Student: What are we starting from, and how does the binder sit?

The target, gamma-glutamylcyclotransferase from a Deltaproteobacteria bacterium: MARRPRSQTRVKSGGQRPARLFVYGTLRDAERLAAVIGAASAWRQLGAATIRGRLYDLGPYPAARPGRNPSERVRGVVFEFADGAAALLPLDEYEETVATGLYARRRTRARLAAGRTLAAWFYVYRRPVRGLPRIASGDWSQRR

The starting design, a 78-residue minibinder: MIDLEKLSAEELAELIKERYRRALERAARSGKPATPQEQAALDFARRPLATYVIFKRAGRKNPFSIEDFRQAARYLRE

The predicted pose of the binder on its target:
């Protein structure tokens, strides 16, 4: 009977794994992002990007929701963290992902202005948006 | 009418706590669900205060600025 020697494993966790985050609201300010994550991870900004979705105006900050219409885009930036697990903990606290479920962290594909498309996380607003003004430009910095 | 630009961060935090408490009481008396806009104002008032406690315990600066606190107070009714 033939023996299969080493077939696994290459899945061995415990080391750092990079993560990318698409941000479209207050975290677009790198100073605020840095304050949230502190020394948890090295990070860099990969650049301006868009994702498929709609943006709504909550007043003091935006709400992004995913959508099926490919022409509906949300504008933002992508950050990359050397240690994704470490960086995402304080980010989830800031977005109240666990405490109240205010935002949920979901996977998306971000199209960079430079042309590349890459996988990233983003924060999806979880409360109802019916009746809120839509930001048709998808760009919180323009709030129209 | 209160001039929010003249309040210190401590004065803003106390104003936000009081307006937040009154908003919760009004919601309880009304028996109606908050509108999305009303709920966003409540969340925005709560988040800077909650984040401050968590980040202070971790020895880190609050990522919310004094202007965020002013905005939170503006979005809450007296």
């Amino acid at each position: 009977m033939a023996r299969r020697p080493r077939s696994q494993t290459r899945v061995k966790s415990g080391g750092q794994r990079p993560a990318r985050l698409f941000v479209y609201g207050t975290l677009r300010d790198a100073e605020r992002l840095a304050a949230v994550i502190g020394a948890a991870s090295a990070w860099r900004q990969l650049g301006a990007a868009t994702i498929r979705g709609r943006l709504y105006d909550l007043g003091p900050y935006p709400a992004a929701r995913p959508g099926r219409n490919p022409s509906e885009r949300v504008r933002g930036v992508v950050f990359e963290f050397a240690d994704g697990a470490a960086a995402l903990l304080p980010l989830d606290e800031y977005e109240e992902t666990v405490a109240t479920g205010l935002y949920a962290r979901r996977r998306t594909r971000a199209r960079l202005a430079a042309g590349r498309t890459l996988a990233a996380w983003f924060y999806v607003y979880r409360r109802p948006v019916r009746g809120l003004p839509r930001i048709a430009s998808g760009d919180w910095s323009q709030r129209r | 009418m209160i001039d929010l630009e003249k309040l210190s961060a401590e004065e803003l935090a106390e104003l936000i706590k009081e307006r937040y408490r009154r908003a919760l009481e009004r919601a309880a008396r009304s028996g109606k669900p908050a509108t999305p806009q009303e709920q966003a104002a409540l969340d925005f008032a709560r988040r800077p205060l909650a984040t401050y406690v968590i980040f202070k315990r971790a020895g880190r600066k609050n990522p919310f600025s004094i202007e965020d606190f002013r905005q939170a107070a503006r979005y809450l009714r007296e």

Tutor: Every structure and outcome here is computed, and none is measured. The binder's second helix supplies most of the interface. Its Pro36 and Gln37 lie against target Leu132, Ala40 against Leu58, and Phe44 against Pro60 and Tyr61. Binder Asp43, Arg46 and Arg47 form salt bridges with target Arg127, Glu96 and Glu95, respectively.

Further along, binder Phe55 and loop residues Arg60, Pro63 and Phe64 cover the patch around target Val36 and Tyr94. From the third helix, Asp68 pairs with target Arg32, and Tyr75 meets target Gly59 and Pro60. This design is our reference until a variant improves on it.

Student: Does the aspartate 68 to glutamate variant show enhanced affinity over the reference?

Tutor: No, predicted affinity is diminished. The salt bridge to target Arg32 survives, but binder Gln39 and Tyr75 lose some packing while other contacts form. The longer acid may shift how the binder sits.

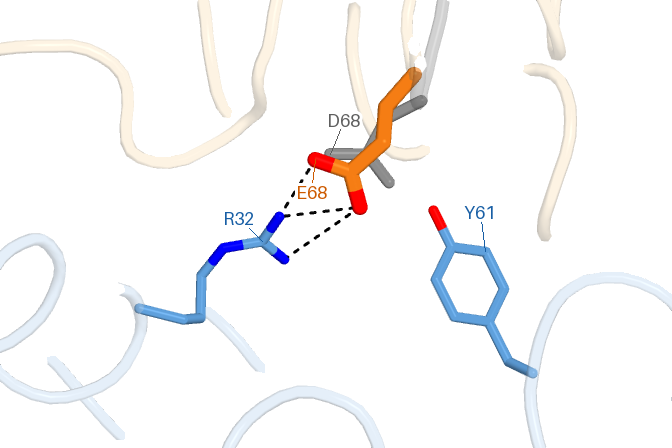
Aspartate 68 to glutamate, with the old side chain gray, the new one orange, and target Arg32 and Tyr61 blue. Only one of the repeated predictions is pictured each time, with dashes for its possible hydrogen bonds; some don't hold up in repeat predictions, and the text doesn't count them.

Student: Which binds more tightly, the reference or a variant with arginine 60 to lysine and proline 63 to glutamate?

Tutor: The reference, by a wide predicted margin. Its Arg60 hydrogen-bonds to the backbone of target Val36, and its Pro63 rests on target Ala35, Val36 and Tyr94. The variant cannot be placed reliably. An acid may suit that nonpolar patch poorly, but the two replacements cannot be separated here.

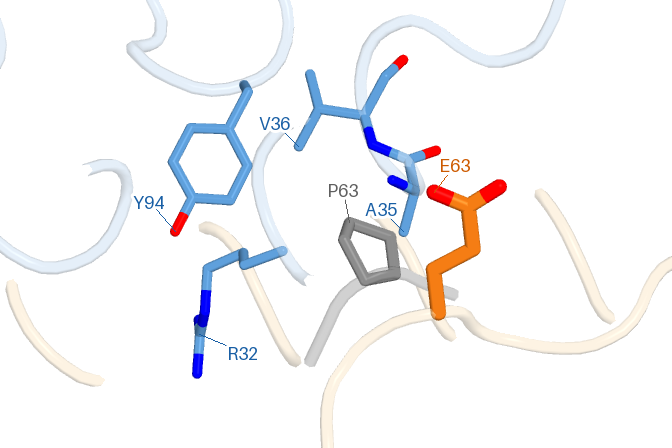
Proline 63 to glutamate, overlaid on the earlier design's pose, with target Arg32, Ala35, Val36 and Tyr94.

Student: Consider proline 36 to tryptophan with arginine 47 to phenylalanine. Does that raise, lower or preserve binding?

Tutor: It lowers predicted binding sharply, leaving no trustworthy pose. In the reference, Pro36 touches target Pro128 and Leu132, while Arg47 bonds to target Glu95 and the Tyr94 backbone. Phenylalanine can make neither bond, and tryptophan may be too bulky; either could be responsible.

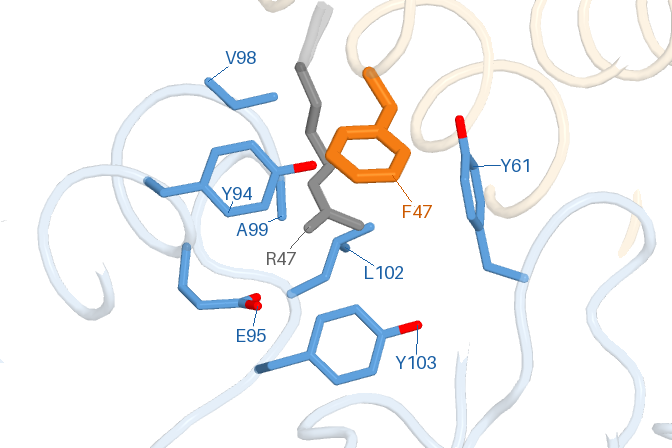
Arginine 47 to phenylalanine, with target residues including Tyr94, Glu95 and Leu102.

Student: Good or bad for binding: arginine 60 to threonine?

Tutor: Bad, in the prediction. The hydrogen bond to the backbone of target Val36 disappears, and binder Pro63 also loses touch with that valine. Threonine finds no lasting partner, probably because it is too short.

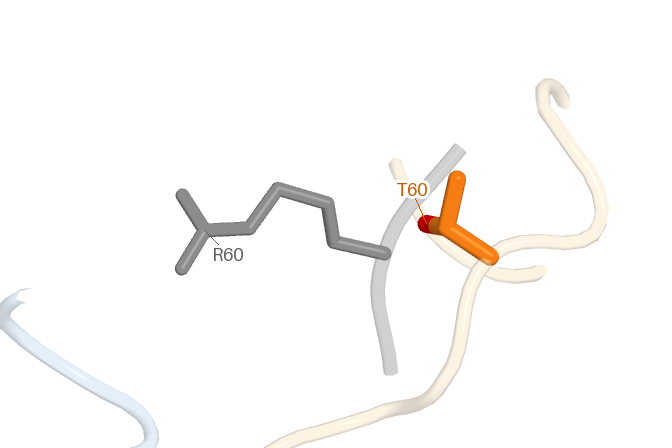
Arginine 60 to threonine, with the old binder overlaid on the new pose and no target residue near enough to draw.

Student: Does phenylalanine 44 to arginine enhance affinity?

Tutor: No, modelled affinity is greatly diminished. The phenyl ring lies against target Pro60 and Tyr61, whereas the arginine variant has no dependable placement. A flexible, charged side chain is presumably a poor partner for those two rings.

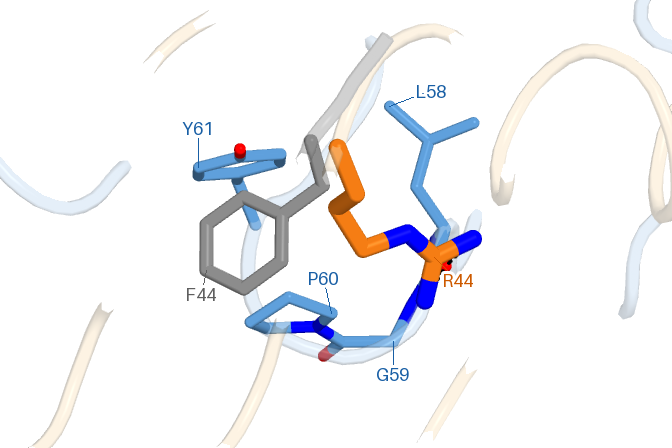
Phenylalanine 44 to arginine, with target Leu58, Gly59, Pro60 and Tyr61.

Student: Compare the reference with isoleucine 54 to arginine plus phenylalanine 64 to tyrosine. Which binds more tightly?

Tutor: The variant is predicted to, so it becomes the reference and both replacements carry forward. Binder Tyr64 keeps phenylalanine's contact with target Tyr94. Ile54 only grazes target Glu93, and Arg54 grazes that residue and Tyr94. A positive charge may suit this acidic neighbourhood, but the contacts neither explain the gain clearly nor single out one replacement.

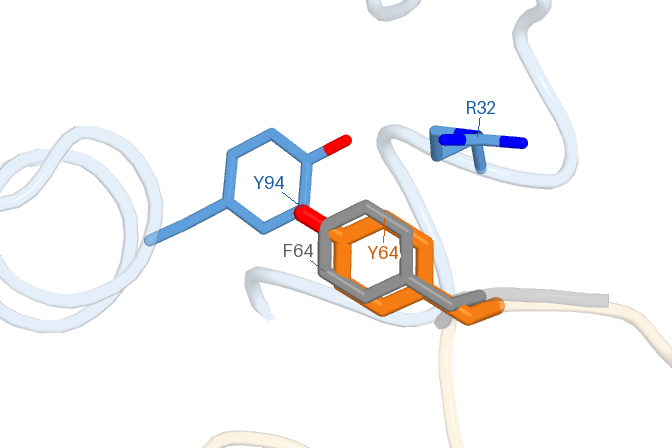
Phenylalanine 64 to tyrosine, with target Arg32 and Tyr94.

Student: Does arginine 47 to leucine raise, lower or preserve binding?

Tutor: It lowers computed binding. Leucine still touches target Glu96 but gives up the Glu95 salt bridge, the Tyr94 backbone hydrogen bond and the Leu102 contact. This suggests that the site needs arginine's reach and charged tip.

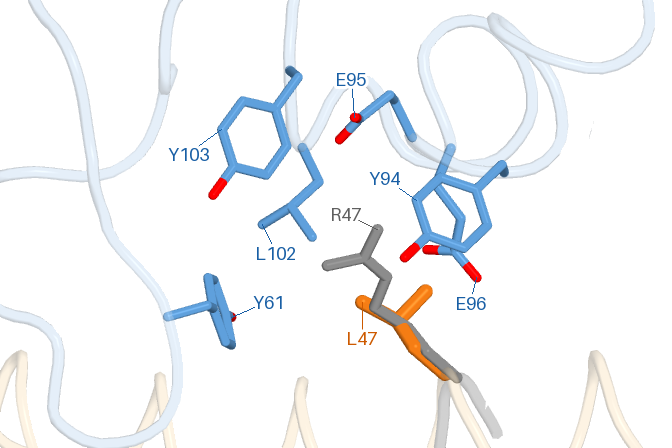
Arginine 47 to leucine, with target residues including Tyr94, Glu95, Glu96 and Leu102.

Student: Is arginine 46 to tyrosine together with arginine 47 to leucine good or bad?

Tutor: Very bad for predicted binding, and the pose becomes uncertain. The arginines that pair with target Glu96 and Glu95 are both gone. Since leucine alone costs less, binder Arg46 probably helps hold this acidic stretch too.

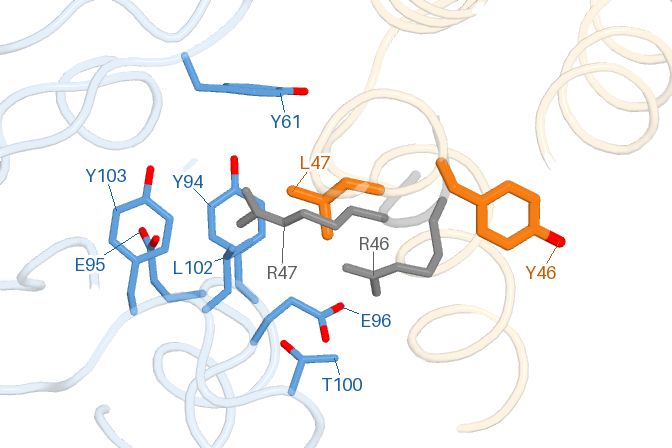
Arginine 46 to tyrosine and arginine 47 to leucine, with target residues including Glu95, Glu96 and Thr100.

Student: Does the phenylalanine 55 to tryptophan variant show enhanced affinity?

Tutor: No, expected affinity is comparable. The larger ring keeps the contact with target Val36 and adds one with Glu93. There seems to be room for it but no evident benefit, so the reference keeps Phe55.

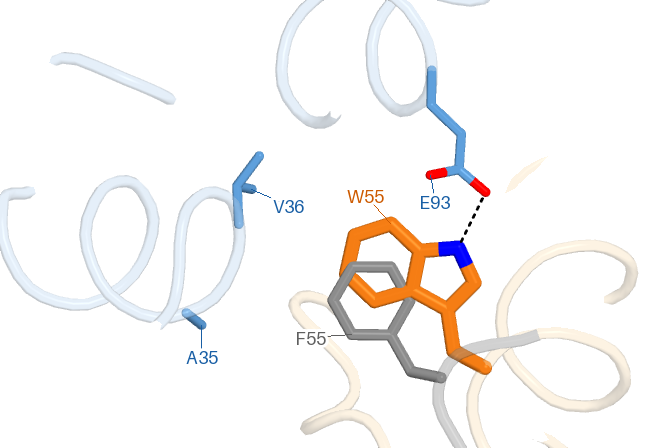
Phenylalanine 55 to tryptophan, with target Ala35, Val36 and Glu93.

Student: Which binds more tightly, the aspartate 43 to glutamate variant or the reference?

Tutor: The reference, according to the prediction. Either acid touches target Leu102 and pairs with Arg127, but glutamate also comes close to target Glu96. Repulsion between those negative charges plausibly accounts for the loss.

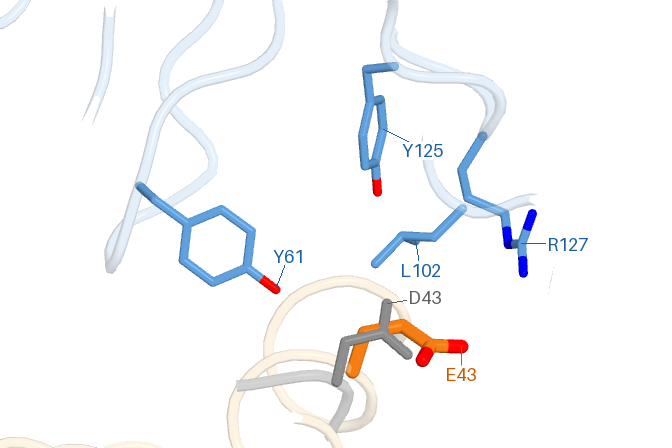
Aspartate 43 to glutamate, with target Tyr61, Leu102, Tyr125 and Arg127.

Student: Consider arginine 60 to serine. What happens to binding?

Tutor: It is predicted to fall. Serine makes no stable contact in place of the hydrogen bond to target Val36, and binder Phe55 comes away from that valine too. As with threonine, a small hydroxyl side chain seems unable to span the gap.

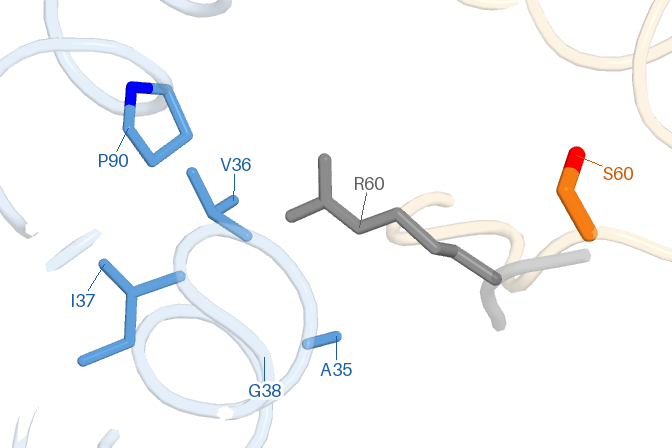
Arginine 60 to serine, with target residues including Ala35, Val36 and Pro90.

Student: Good or bad: arginine 60 to glutamine with aspartate 68 to glutamate?

Tutor: Bad, as modelled. Binder Glu68 still pairs with target Arg32, but Gln60 lacks the backbone bond to target Val36, and binder Phe55 again loses its packing there. Either replacement could contribute.

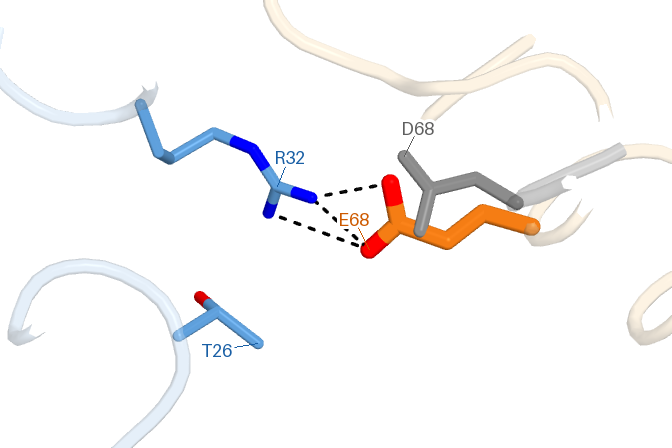
Aspartate 68 to glutamate, with target Thr26 and Arg32.

Student: Is affinity enhanced by alanine 40 to methionine?

Tutor: No, it is computed to be diminished. Methionine keeps alanine's contact with target Leu58 and reaches Leu132, but binder Pro36 and Gln37 lose their hold on Leu132, and Tyr75 loses its hydrogen bond to the target's Gly59 backbone. Despite new packing elsewhere, the bulk may displace its neighbours.

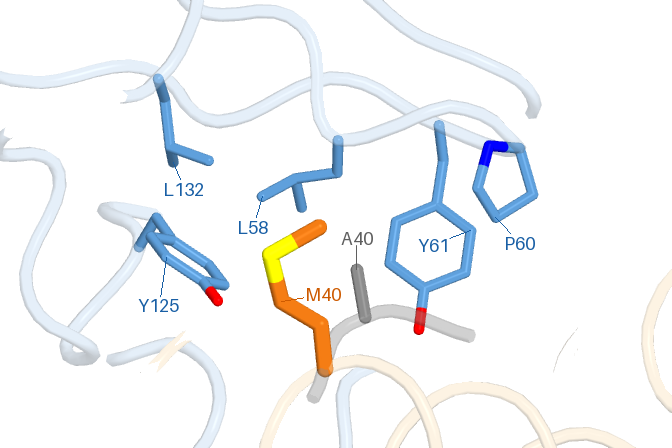
Alanine 40 to methionine, with target residues including Leu58, Tyr125 and Leu132.

Student: Compare the reference with a variant changing the binder's lysine 32 to arginine. Which binds more tightly?

Tutor: The variant does in the prediction, and it becomes the reference, retaining Arg54 and Tyr64. Neither side chain at this loop position contacts the target consistently, so any effect looks indirect. Binder Arg54 now lies against target Glu96 and Ala99, and Pro36 regains target Pro128, while binder Gln37 and Tyr75 each give up a contact. Why these shifts occur is unclear.

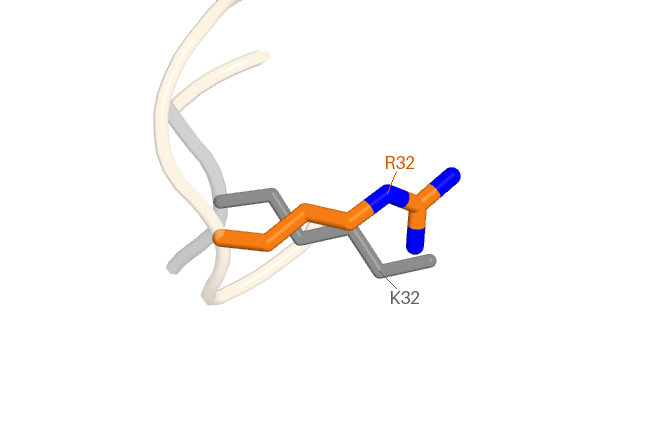
Binder lysine 32 to arginine, with no target residue close enough to show.

Student: Does glutamine 37 to glutamate with alanine 50 to arginine raise, lower or preserve binding?

Tutor: It lowers predicted binding greatly. Both positions go from glancing to firmer contact: Glu37 with target Leu132, and Arg50 in a salt bridge with target Glu96. However, binder Arg54 loses its own salt bridge to Glu96 and its packing there and on Ala99. The arginines may be competing.

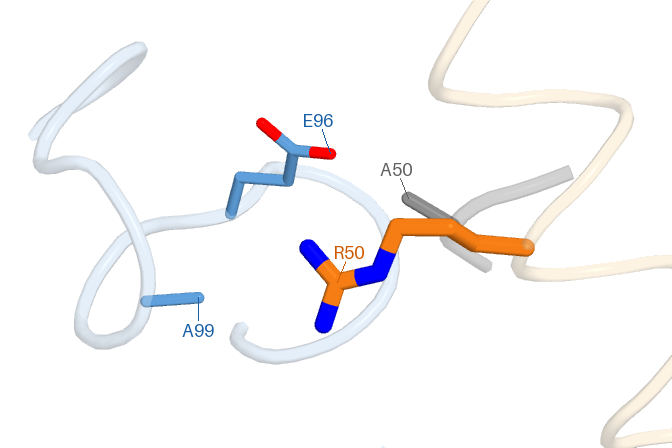
Alanine 50 to arginine, with target Glu96 and Ala99.

Student: Good or bad for binding: alanine 50 to arginine with glutamate 78 to glutamine?

Tutor: Bad, by the prediction. Binder position 78 has no persistent target contact in either form. Arg50 again pairs with target Glu96 while binder Arg54 lets go of it, so one salt bridge is traded for another.

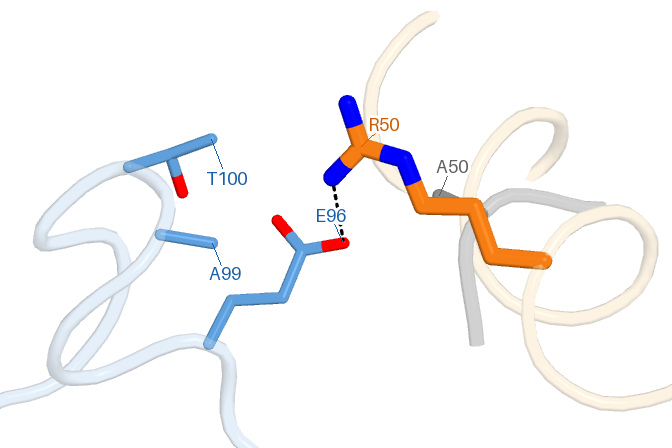
Alanine 50 to arginine, with target Glu96, Ala99 and Thr100.

Student: On the present reference, does aspartate 68 to glutamate enhance affinity?

Tutor: No, modelled affinity is again diminished. The pairing with target Arg32 remains and the binder's loop gains hydrogen bonds, but Arg54 parts from target Glu96 and Ala99. Accommodating the longer acid may cost contacts across the interface.

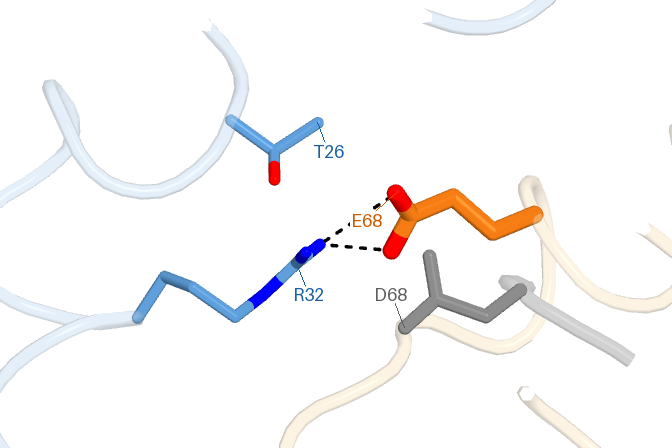
Aspartate 68 to glutamate, beside target Thr26 and Arg32.

Student: Which binds more tightly, the phenylalanine 44 to glutamate variant or the reference?

Tutor: The reference is expected to, by far. Glutamate still touches target Pro60 and Tyr61, but burying a charge against them is probably costly. With arginine also faring badly, the likely need is for a nonpolar surface.

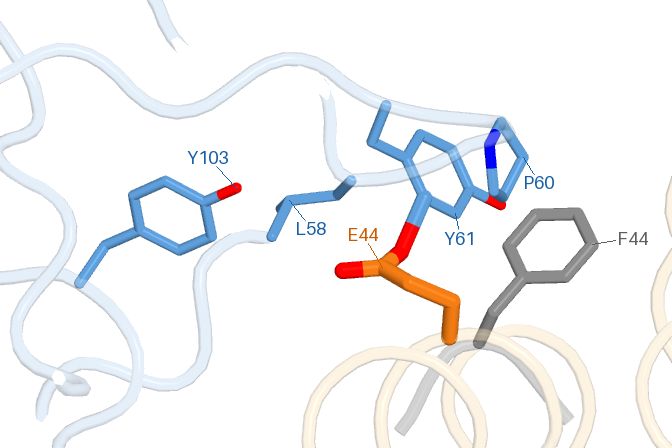
Phenylalanine 44 to glutamate, with target Leu58, Pro60, Tyr61 and Tyr103.

Student: Consider alanine 50 to arginine alone. Does it raise, lower or preserve binding?

Tutor: It lowers computed binding. Where alanine only brushes target Glu96, arginine forms a salt bridge with it and hydrogen-bonds to the Glu93 backbone. Yet binder Arg54 loses Glu96, as in every Arg50 variant, which supports competition. The steeper drop when binder Glu37 is included suggests a further cost from that replacement.

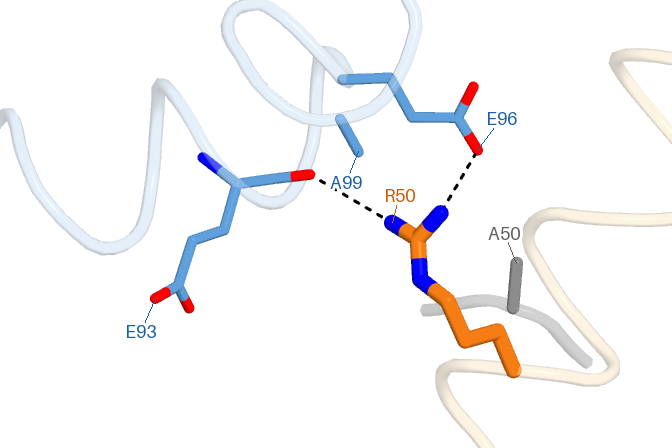
Alanine 50 to arginine, with target Glu93, Glu96 and Ala99.

Student: Which design comes out best overall?

Tutor: The one carrying lysine 32 to arginine, isoleucine 54 to arginine and phenylalanine 64 to tyrosine. It is predicted to bind better than the start, with a confidently modelled interface.

Its sequence: MIDLEKLSAEELAELIKERYRRALERAARSGRPATPQEQAALDFARRPLATYVRFKRAGRKNPYSIEDFRQAARYLRE

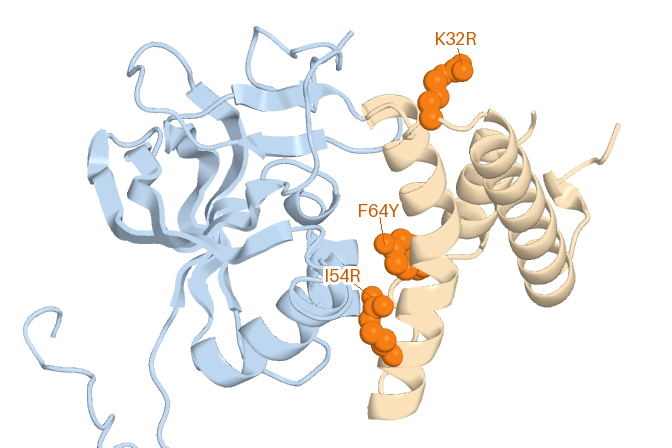
The whole final complex, with the target pale blue, the binder pale orange and the side chains that differ from the start as orange spheres.

Student: So what does this target want from a binder?

Tutor: The predictions favor long, positive side chains facing the target's acidic stretch from Glu93 to Glu96. In the final design, binder Arg47 pairs with Glu95, and Arg46 and Arg54 with Glu96. Opposite the target's Arg127 and Arg32, they favor short acids, Asp43 and Asp68.

They also favor binder Phe44 against target Pro60 and Tyr61, and a small Ala40 against target Leu58. Binder position 55 accepts either aromatic tried. In the binder's loop, Pro63 and Tyr64 provide packing, and Arg60 is preferred to shorter polar residues, although it ends up against target Pro90 instead of Val36. Binder Arg32 appears to help indirectly, while Arg54 and Tyr64 are supported only as a pair.

On the binder, the predictions argue against charge at 44, bulk at 40, longer acids at 43 and 68, removing arginine from 47 or 60, and adding it at 50. A new contact has to be weighed against the ones it displaces.